# Side-chain swaps in a nanobody designed against phosphohexomutase

The target is phosphohexomutase from Staphylococcus simiae.

Target sequence: MDIQLYLLKLLLQYNQKNPNVTPKEYNYQGQKFTEFVSNEFFTVYKLKVDGKFGYIKPNVYCLVSVIDGNGSVTIDNEKYNIEKGQHFILTNDDKTITFKGDIELIVSYA

Starting nanobody, numbered sequentially along the chain: EVQLVESGGGLVQAGGSLRLSCAASGRTFSKYDFGWFRQAPGKERTFVARIAHILGALYYADSVKGRFTISRDNAKNTVYLQMNSLKPEDTAIYYCAAKEGGEDSDDFDYWGQGTQVTVSS

Structure prediction before any mutation:
Amino acid sequence: MDIQLYLLKLLLQYNQKNPNVTPKEYNYQGQKFTEFVSNEFFTVYKLKVDGKFGYIKPNVYCLVSVIDGNGSVTIDNEKYNIEKGQHFILTNDDKTITFKGDIELIVSYA
Amino acid sequence: EVQLVESGGGLVQAGGSLRLSCAASGRTFSKYDFGWFRQAPGKERTFVARIAHILGALYYADSVKGRFTISRDNAKNTVYLQMNSLKPEDTAIYYCAAKEGGEDSDDFDYWGQGTQVTVSS
């Protein structure tokens, strides 16, 4: 079972039972982010990549799930094709991350 | 509504290292982007580094890439700037700044008092 999808399902069920707590929406560098939770223990976003999105990652492990679309991720100059249903980890040592394509992702870290 | 207090500045020889700290007070630490800026004598304040609320994304001025690292510790409400391989050109007053996260904006709303960094040759 996909751990990130399970966590997302739990967060969506929590939001349905607690209508006062809604995900925050952001437009950041032309991409839409939905922040489901961000606290001192963990953070979970949905990121909708429209074309290209890149950033320099802090020293954290990130769990990434591709929930729709396809494209690629470049991790410190190494390109990987990604598509719906794939899951992977960005390690502490992975610094420069670039997503390309029309992709929806769940990204979580602690 | 947020207060920022820098510390860790001082005199260091070229090639040396310093770590600056920025203690943030208030209930808003997790919602803010934080940045470091610097101002050399007689010059305008310039961007050094930023850590965003979204993804914790990091940004650096070209002049400091590979030498400086911005980070934050949410448990301590503190932002750091680790400065390695220091050069005389890095001599400046270093300011911590904060803005509410979310939108891409270059305008920071809250500023600390600054801490002096002097790099001797």

All structures and changes in binding described here are computed predictions, and none is confirmed by measurement.

(1) L55F can be regarded as a predicted downgrade to binding. The binder's L55, in CDR2, sits among target F33, Y45, F53, Y55 and V107. Phenylalanine keeps these contacts and reaches target L47, while binder Y59 loses its hydrogen bond to target Y28. The larger ring may disturb the surrounding fit, and the starting design remains the running best.

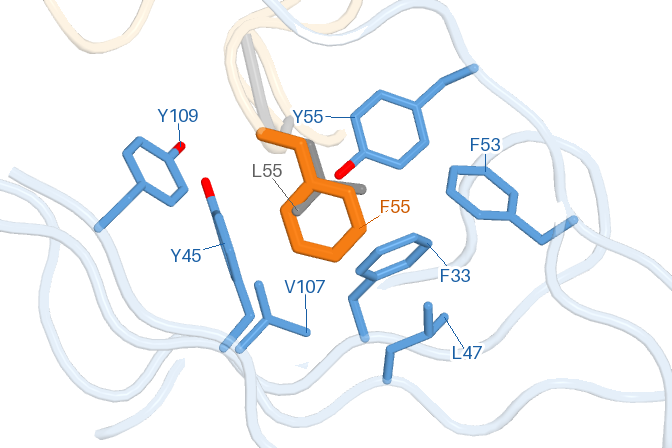
L55F, with the old side chain gray, the new one orange, and target residues including F33, Y45 and L47 blue. In every panel, a dashed line is a polar contact in that particular model; the description keeps to bonds found in a majority of the models.

(2) The predicted effect of L55I on affinity is strongly detrimental. Isoleucine gains target Y28 but gives up target Y55 and V107, and binder H53 and Y59 lose hydrogen bonds to target Y45 and Y28, respectively. Branching close to the backbone probably suits this pocket poorly.

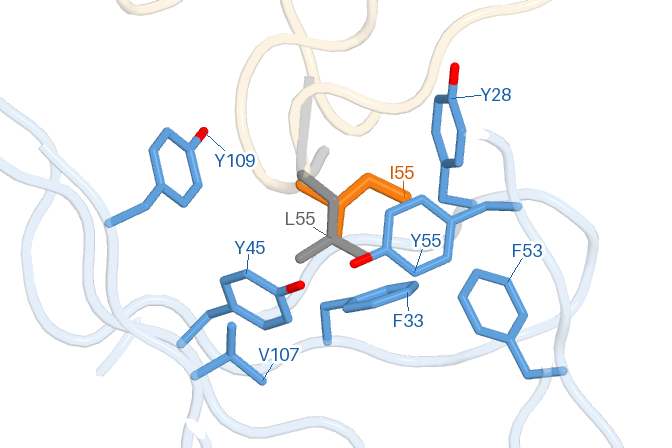
L55I among target Y28, F33, Y45, F53, Y55 and V107.

(3) In terms of predicted binding, H53Y makes the binder superior to the running best. This CDR2 histidine has a hydrogen bond to target E35 and a backbone hydrogen bond to target Y45. Tyrosine keeps the former and loses the latter, but also bonds to target S38 and rests against target Y26. The added packing may explain the gain, and H53Y is carried forward.

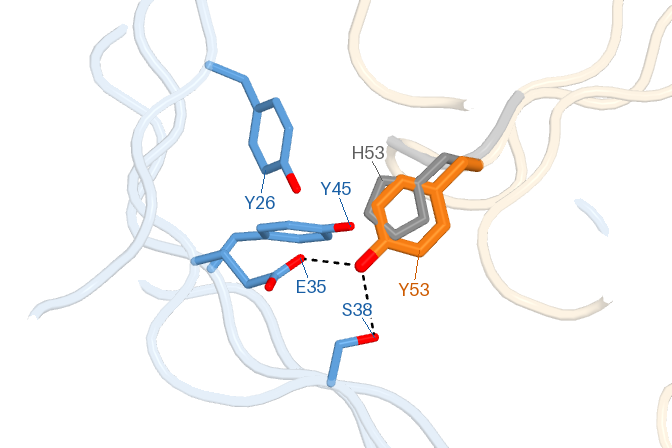
H53Y beside target Y26, E35, S38 and Y45.

(4) A57G is expected to leave affinity about as it is. Without its methyl group, this CDR2 residue only grazes target Y55, and binder L58 loses target K57. New packing of binder Y53 against target E35 and binder Y60 against target I56 may compensate. The running best retains alanine.

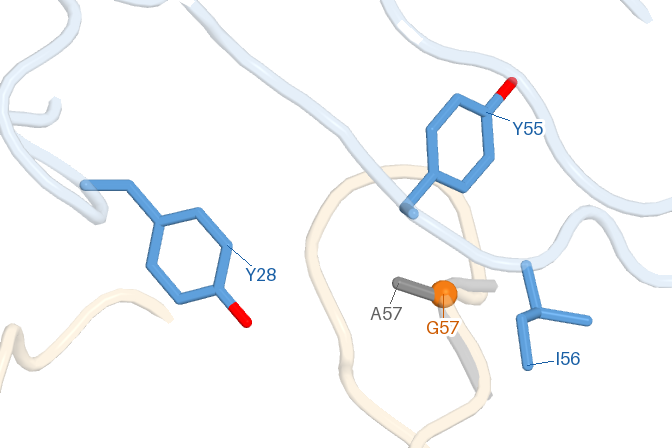
A57G with target Y28, Y55 and I56.

(5) For K31R/L55F, predicted affinity is classed as improved. In CDR1, lysine only brushes target E35 and S38, whereas arginine forms a salt bridge with E35 and a hydrogen bond to target Y26, despite lying against the like-charged target K24. Binder F55 adds target L47 and V107 but lacks leucine's backbone hydrogen bond to target Y109. The earlier result for L55F suggests that arginine helps, but the background has changed and K31R is not isolated. Both swaps are carried forward.

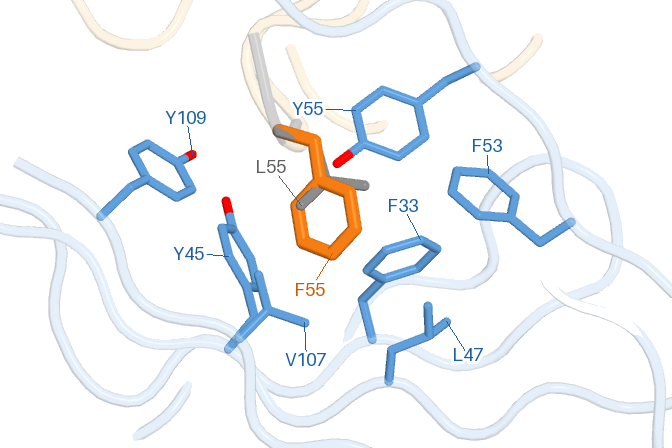
The L55F swap of this pair among target F33, Y45, L47, F53, Y55 and V107.

(6) Against the target, the F55E/G102D variant is predicted to perform far worse than the running best. It cannot be placed reliably, so its contacts are unknown. Glutamate would bring charge into the hydrophobic pocket, while aspartate replaces a CDR3 glycine that skims target Y26, N27 and Y28. Either could be responsible.

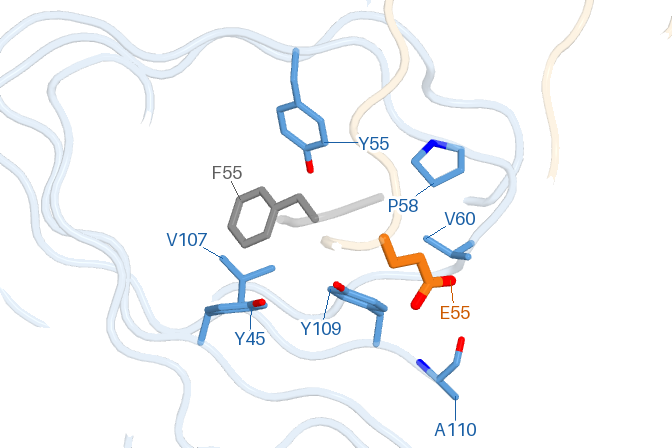
F55E, laid onto the earlier design's pose, near target Y45, Y55, V107 and Y109.

(7) G56V/A57L is best read as a large downgrade to predicted binding. In the running best, binder G56 lightly touches target I56, P58 and Y109, and binder A57 lies against target Y55. No dependable binding arrangement emerges for the variant. The added bulk may crowd or reshape CDR2, although the swaps cannot be judged separately.

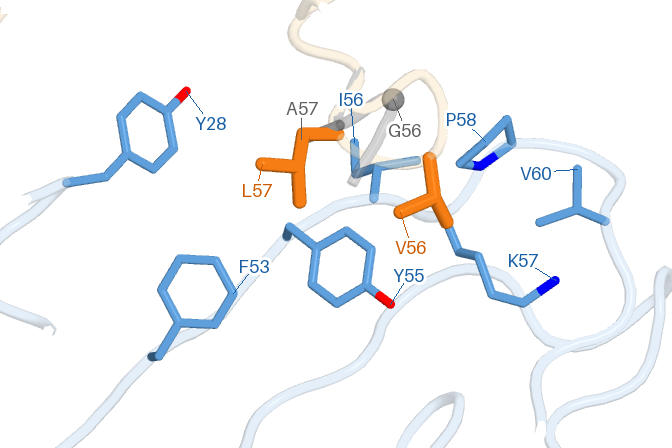
G56V/A57L, laid onto the earlier design's pose, near target Y55, I56 and P58.

(8) The effect of Y59H on affinity is expected to be detrimental. This CDR2 tyrosine forms a hydrogen bond with target Y28, whereas histidine makes no lasting contact, although binder A52 now meets Y28. The smaller ring may occupy this part of the interface less well.

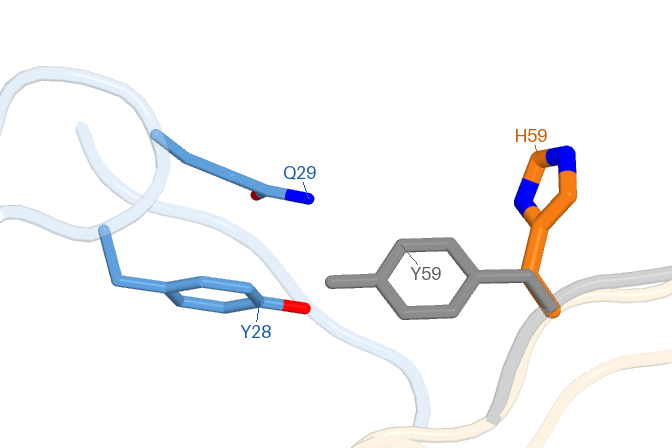
Y59H beside target Y28 and Q29.

(9) In modelled binding, I54V makes the binder far inferior to the running best. At this CDR2 position both side chains touch target Y26, Y28 and F33, so the contacts do not explain the loss. Valine, one carbon smaller, may fill the space between these rings less completely.

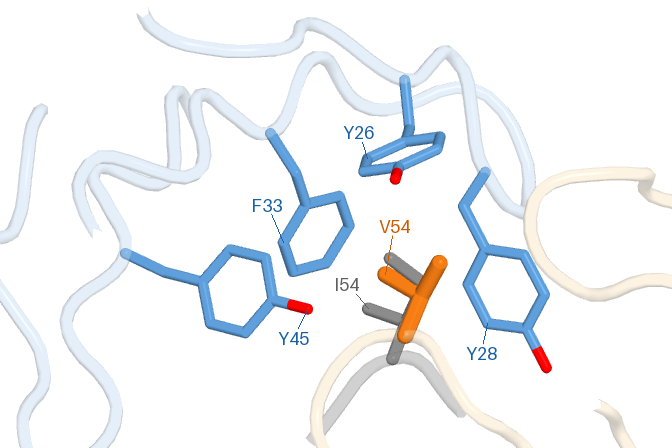
I54V among target Y26, Y28, F33 and Y45.

(10) G102S is predicted to weaken affinity greatly. Serine presses against target Y26, which glycine only skims, and target Y28 exchanges its hydrogen bond with binder Y59 for one with binder R50. CDR3 may have no room for a side chain here, or may need a backbone shape that favors glycine.

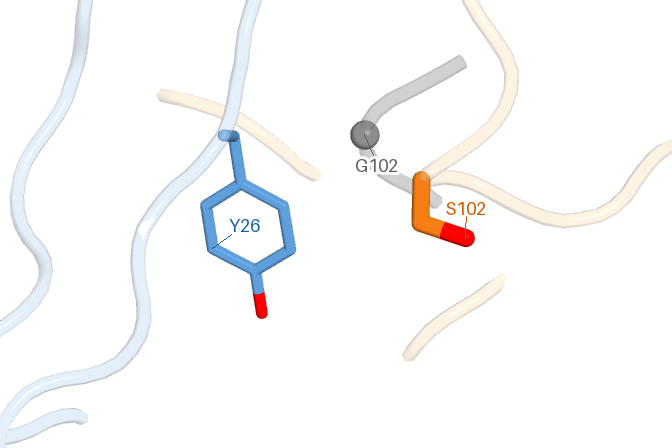
G102S beside target Y26.

(11) With F55I, predicted affinity is classed as severely compromised. The ring that spans the pocket from target F33 to L47 and V107 is removed, and the variant has no reliable placement. Together with L55I, this suggests that shape matters here as well as hydrophobicity.

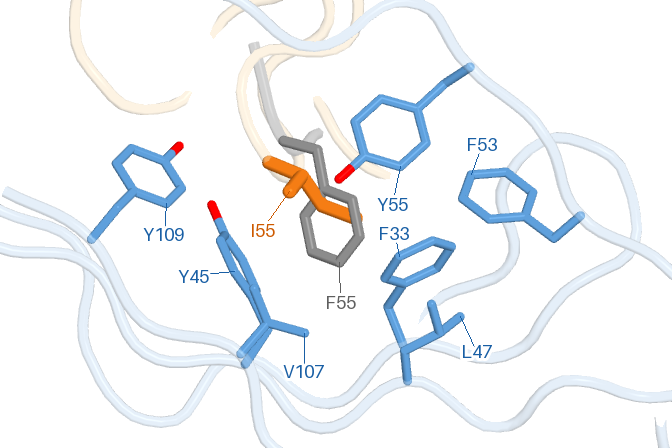
F55I with target F33, Y45, L47, F53, Y55 and V107.

(12) The R31T/L58R variant is computed to perform worse against the target than the running best. Threonine loses arginine's contacts with target K24, Y26 and E35. In CDR2, R58 keeps the backbone hydrogen bond with target I56 but loses leucine's packing against target P58. Binder Y59 also leaves target Y28 for target G54 and Y55. The decline cannot be assigned to either swap alone.

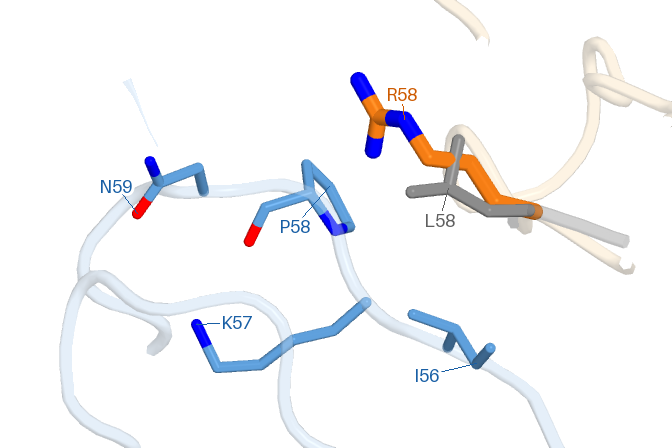
The L58R swap of this pair beside target I56, K57, P58 and N59.

(13) R50T can be regarded as neutral for predicted binding. This CDR2 arginine only grazes target Y28, and threonine has no persistent contact. Binder Y59 also loses its hydrogen bond to Y28, which suggests that losing this bond does not by itself explain the earlier declines. The running best keeps R50.

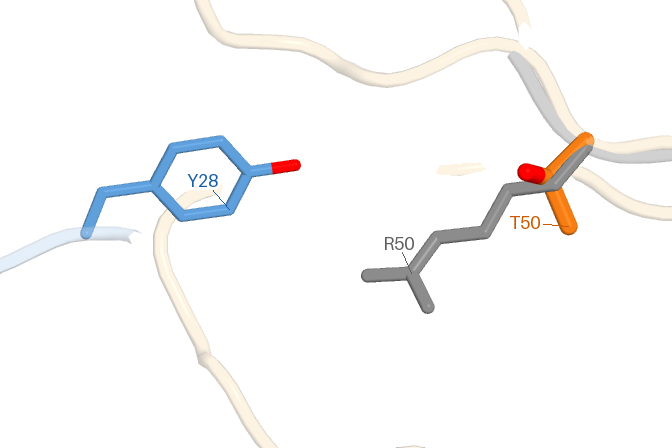
R50T near target Y28.

(14) The computed effect of Y53L on affinity is beneficial. Leucine gives up tyrosine's packing and its hydrogen bond to target E35, and only lightly touches target Y26, Y45 and Y109. Meanwhile, binder F55 gains a backbone hydrogen bond to Y109. The benefit may therefore be indirect, with leucine letting CDR2 settle more favorably. Y53L is carried forward.

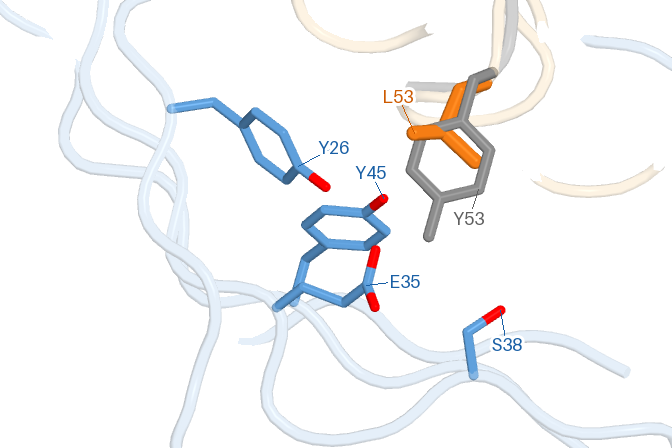
Y53L beside target Y26, E35, S38 and Y45.

(15) For binding the target, G101S is expected to make the binder far inferior to the running best. Glycine and serine alike scarcely reach target Y26, so the contacts offer no explanation. An effect on the conformation of CDR3 is possible.

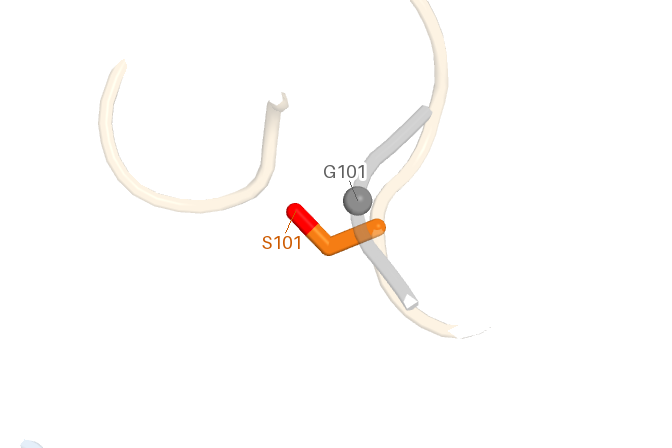
G101S, with no target residue close enough to be drawn.

(16) L53I/G102T sharply weakens predicted affinity. Both new side chains lean on target Y26, and binder I53 makes a backbone hydrogen bond to target Y45. However, the hydrogen bonds from binder R31 to target Y26 and from binder F55 to target Y109 disappear. The G102S result makes threonine a plausible cause, without excluding a cost from isoleucine.

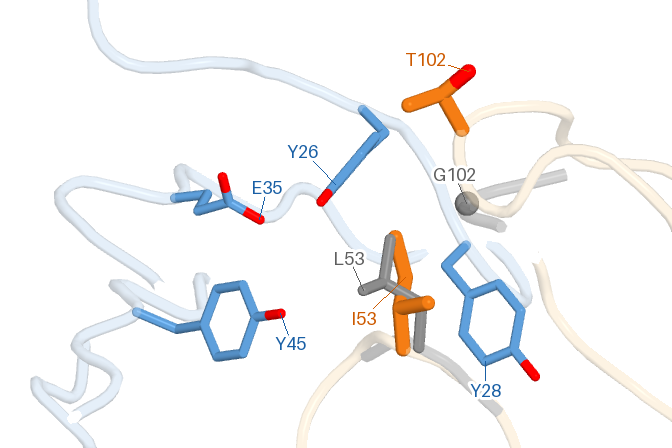
L53I/G102T with target Y26, Y28, E35 and Y45.

(17) For A57V/Y59W, modelled affinity is classed as heavily compromised. Both swaps enlarge CDR2 residues that already reach the target, at its Y55 and Y28 respectively. Crowding is plausible, but the complex is too uncertain to show it or to implicate either swap.

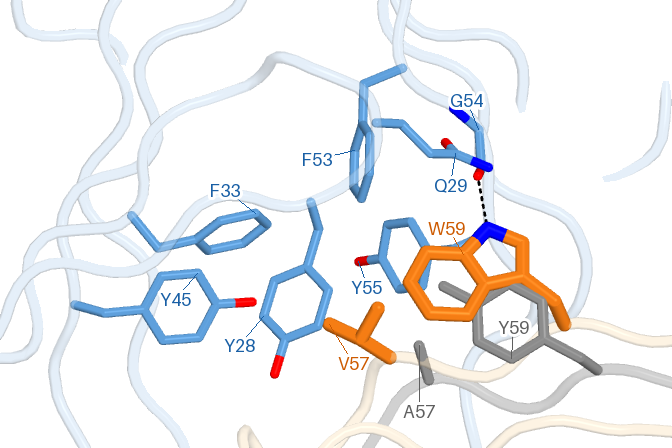
A57V/Y59W among target Y28, Q29, F53, G54 and Y55.

(18) Against the target, the R31E variant is expected to perform far worse than the running best. The salt bridge to target E35 and the hydrogen bond to target Y26 are lost, and the binder shifts, with glutamate lying against target N27. Binder F55 also loses its backbone bond to target Y109. Repulsion from E35 may outweigh any attraction to target K24.

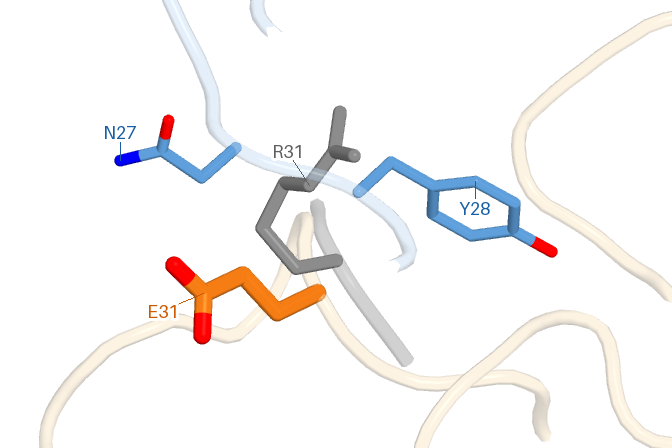
R31E near target N27 and Y28, with the old binder laid onto the new pose.

(19) D33I amounts to a large predicted downgrade to binding. This CDR1 aspartate has only marginal contact with target Y28, and the variant cannot be positioned with confidence. Direct contacts do not account for the result; aspartate may instead help organize the binder's own loops.

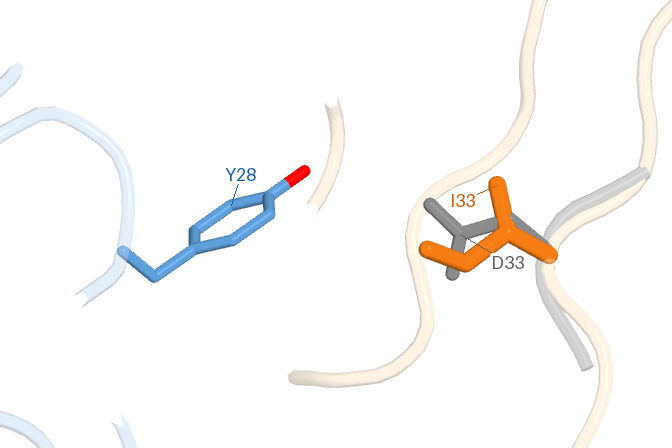
D33I, laid onto the earlier design's pose, near target Y28.

The best design overall is variant 14, which differs from the start by K31R/H53L/L55F. It is predicted to bind far better than the starting nanobody, and its interface is modelled with confidence.

Final sequence: EVQLVESGGGLVQAGGSLRLSCAASGRTFSRYDFGWFRQAPGKERTFVARIALIFGALYYADSVKGRFTISRDNAKNTVYLQMNSLKPEDTAIYYCAAKEGGEDSDDFDYWGQGTQVTVSS

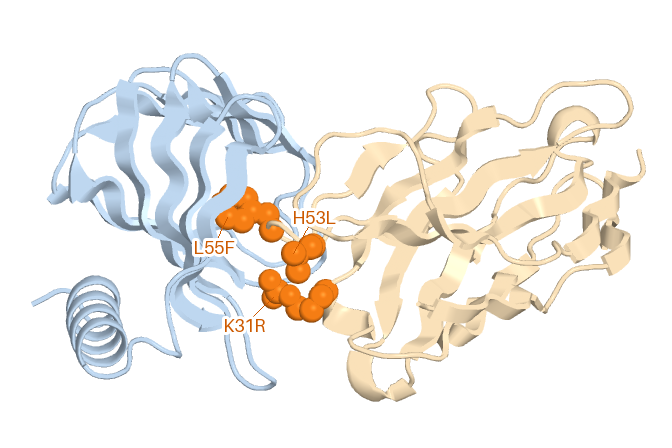
The whole final complex, with the target pale blue, the binder pale orange, and the side chains changed by K31R/H53L/L55F as orange spheres.

The predictions favor a binder whose CDR2 fits closely against the aromatic face of the target's strands. Binder I54 lies among target Y26, Y28, F33 and Y45, while binder F55 fills the pocket of target F33, Y45, L47, F53, Y55 and V107. Leucine also suits position 55 and is preferred in the starting background. Binder L58 pairs its backbone with target I56 and packs along target K57 and P58. Tyrosine is favored over histidine at position 59, and leucine over tyrosine at 53, despite its slight contact. Outside CDR2, arginine at 31 engages target E35 and Y26. Binder Y60 touches target I56 and binder D104 bonds to target Q29, although neither position is varied.

The predictions argue against valine at binder position 54, isoleucine at 55, negative charge at 31, and replacing D33 with isoleucine or either G101 or G102 with serine. Charge at 55 or 58 and extra bulk at 56, 57 or 59 also appear unfavorable, though that evidence comes only from paired swaps.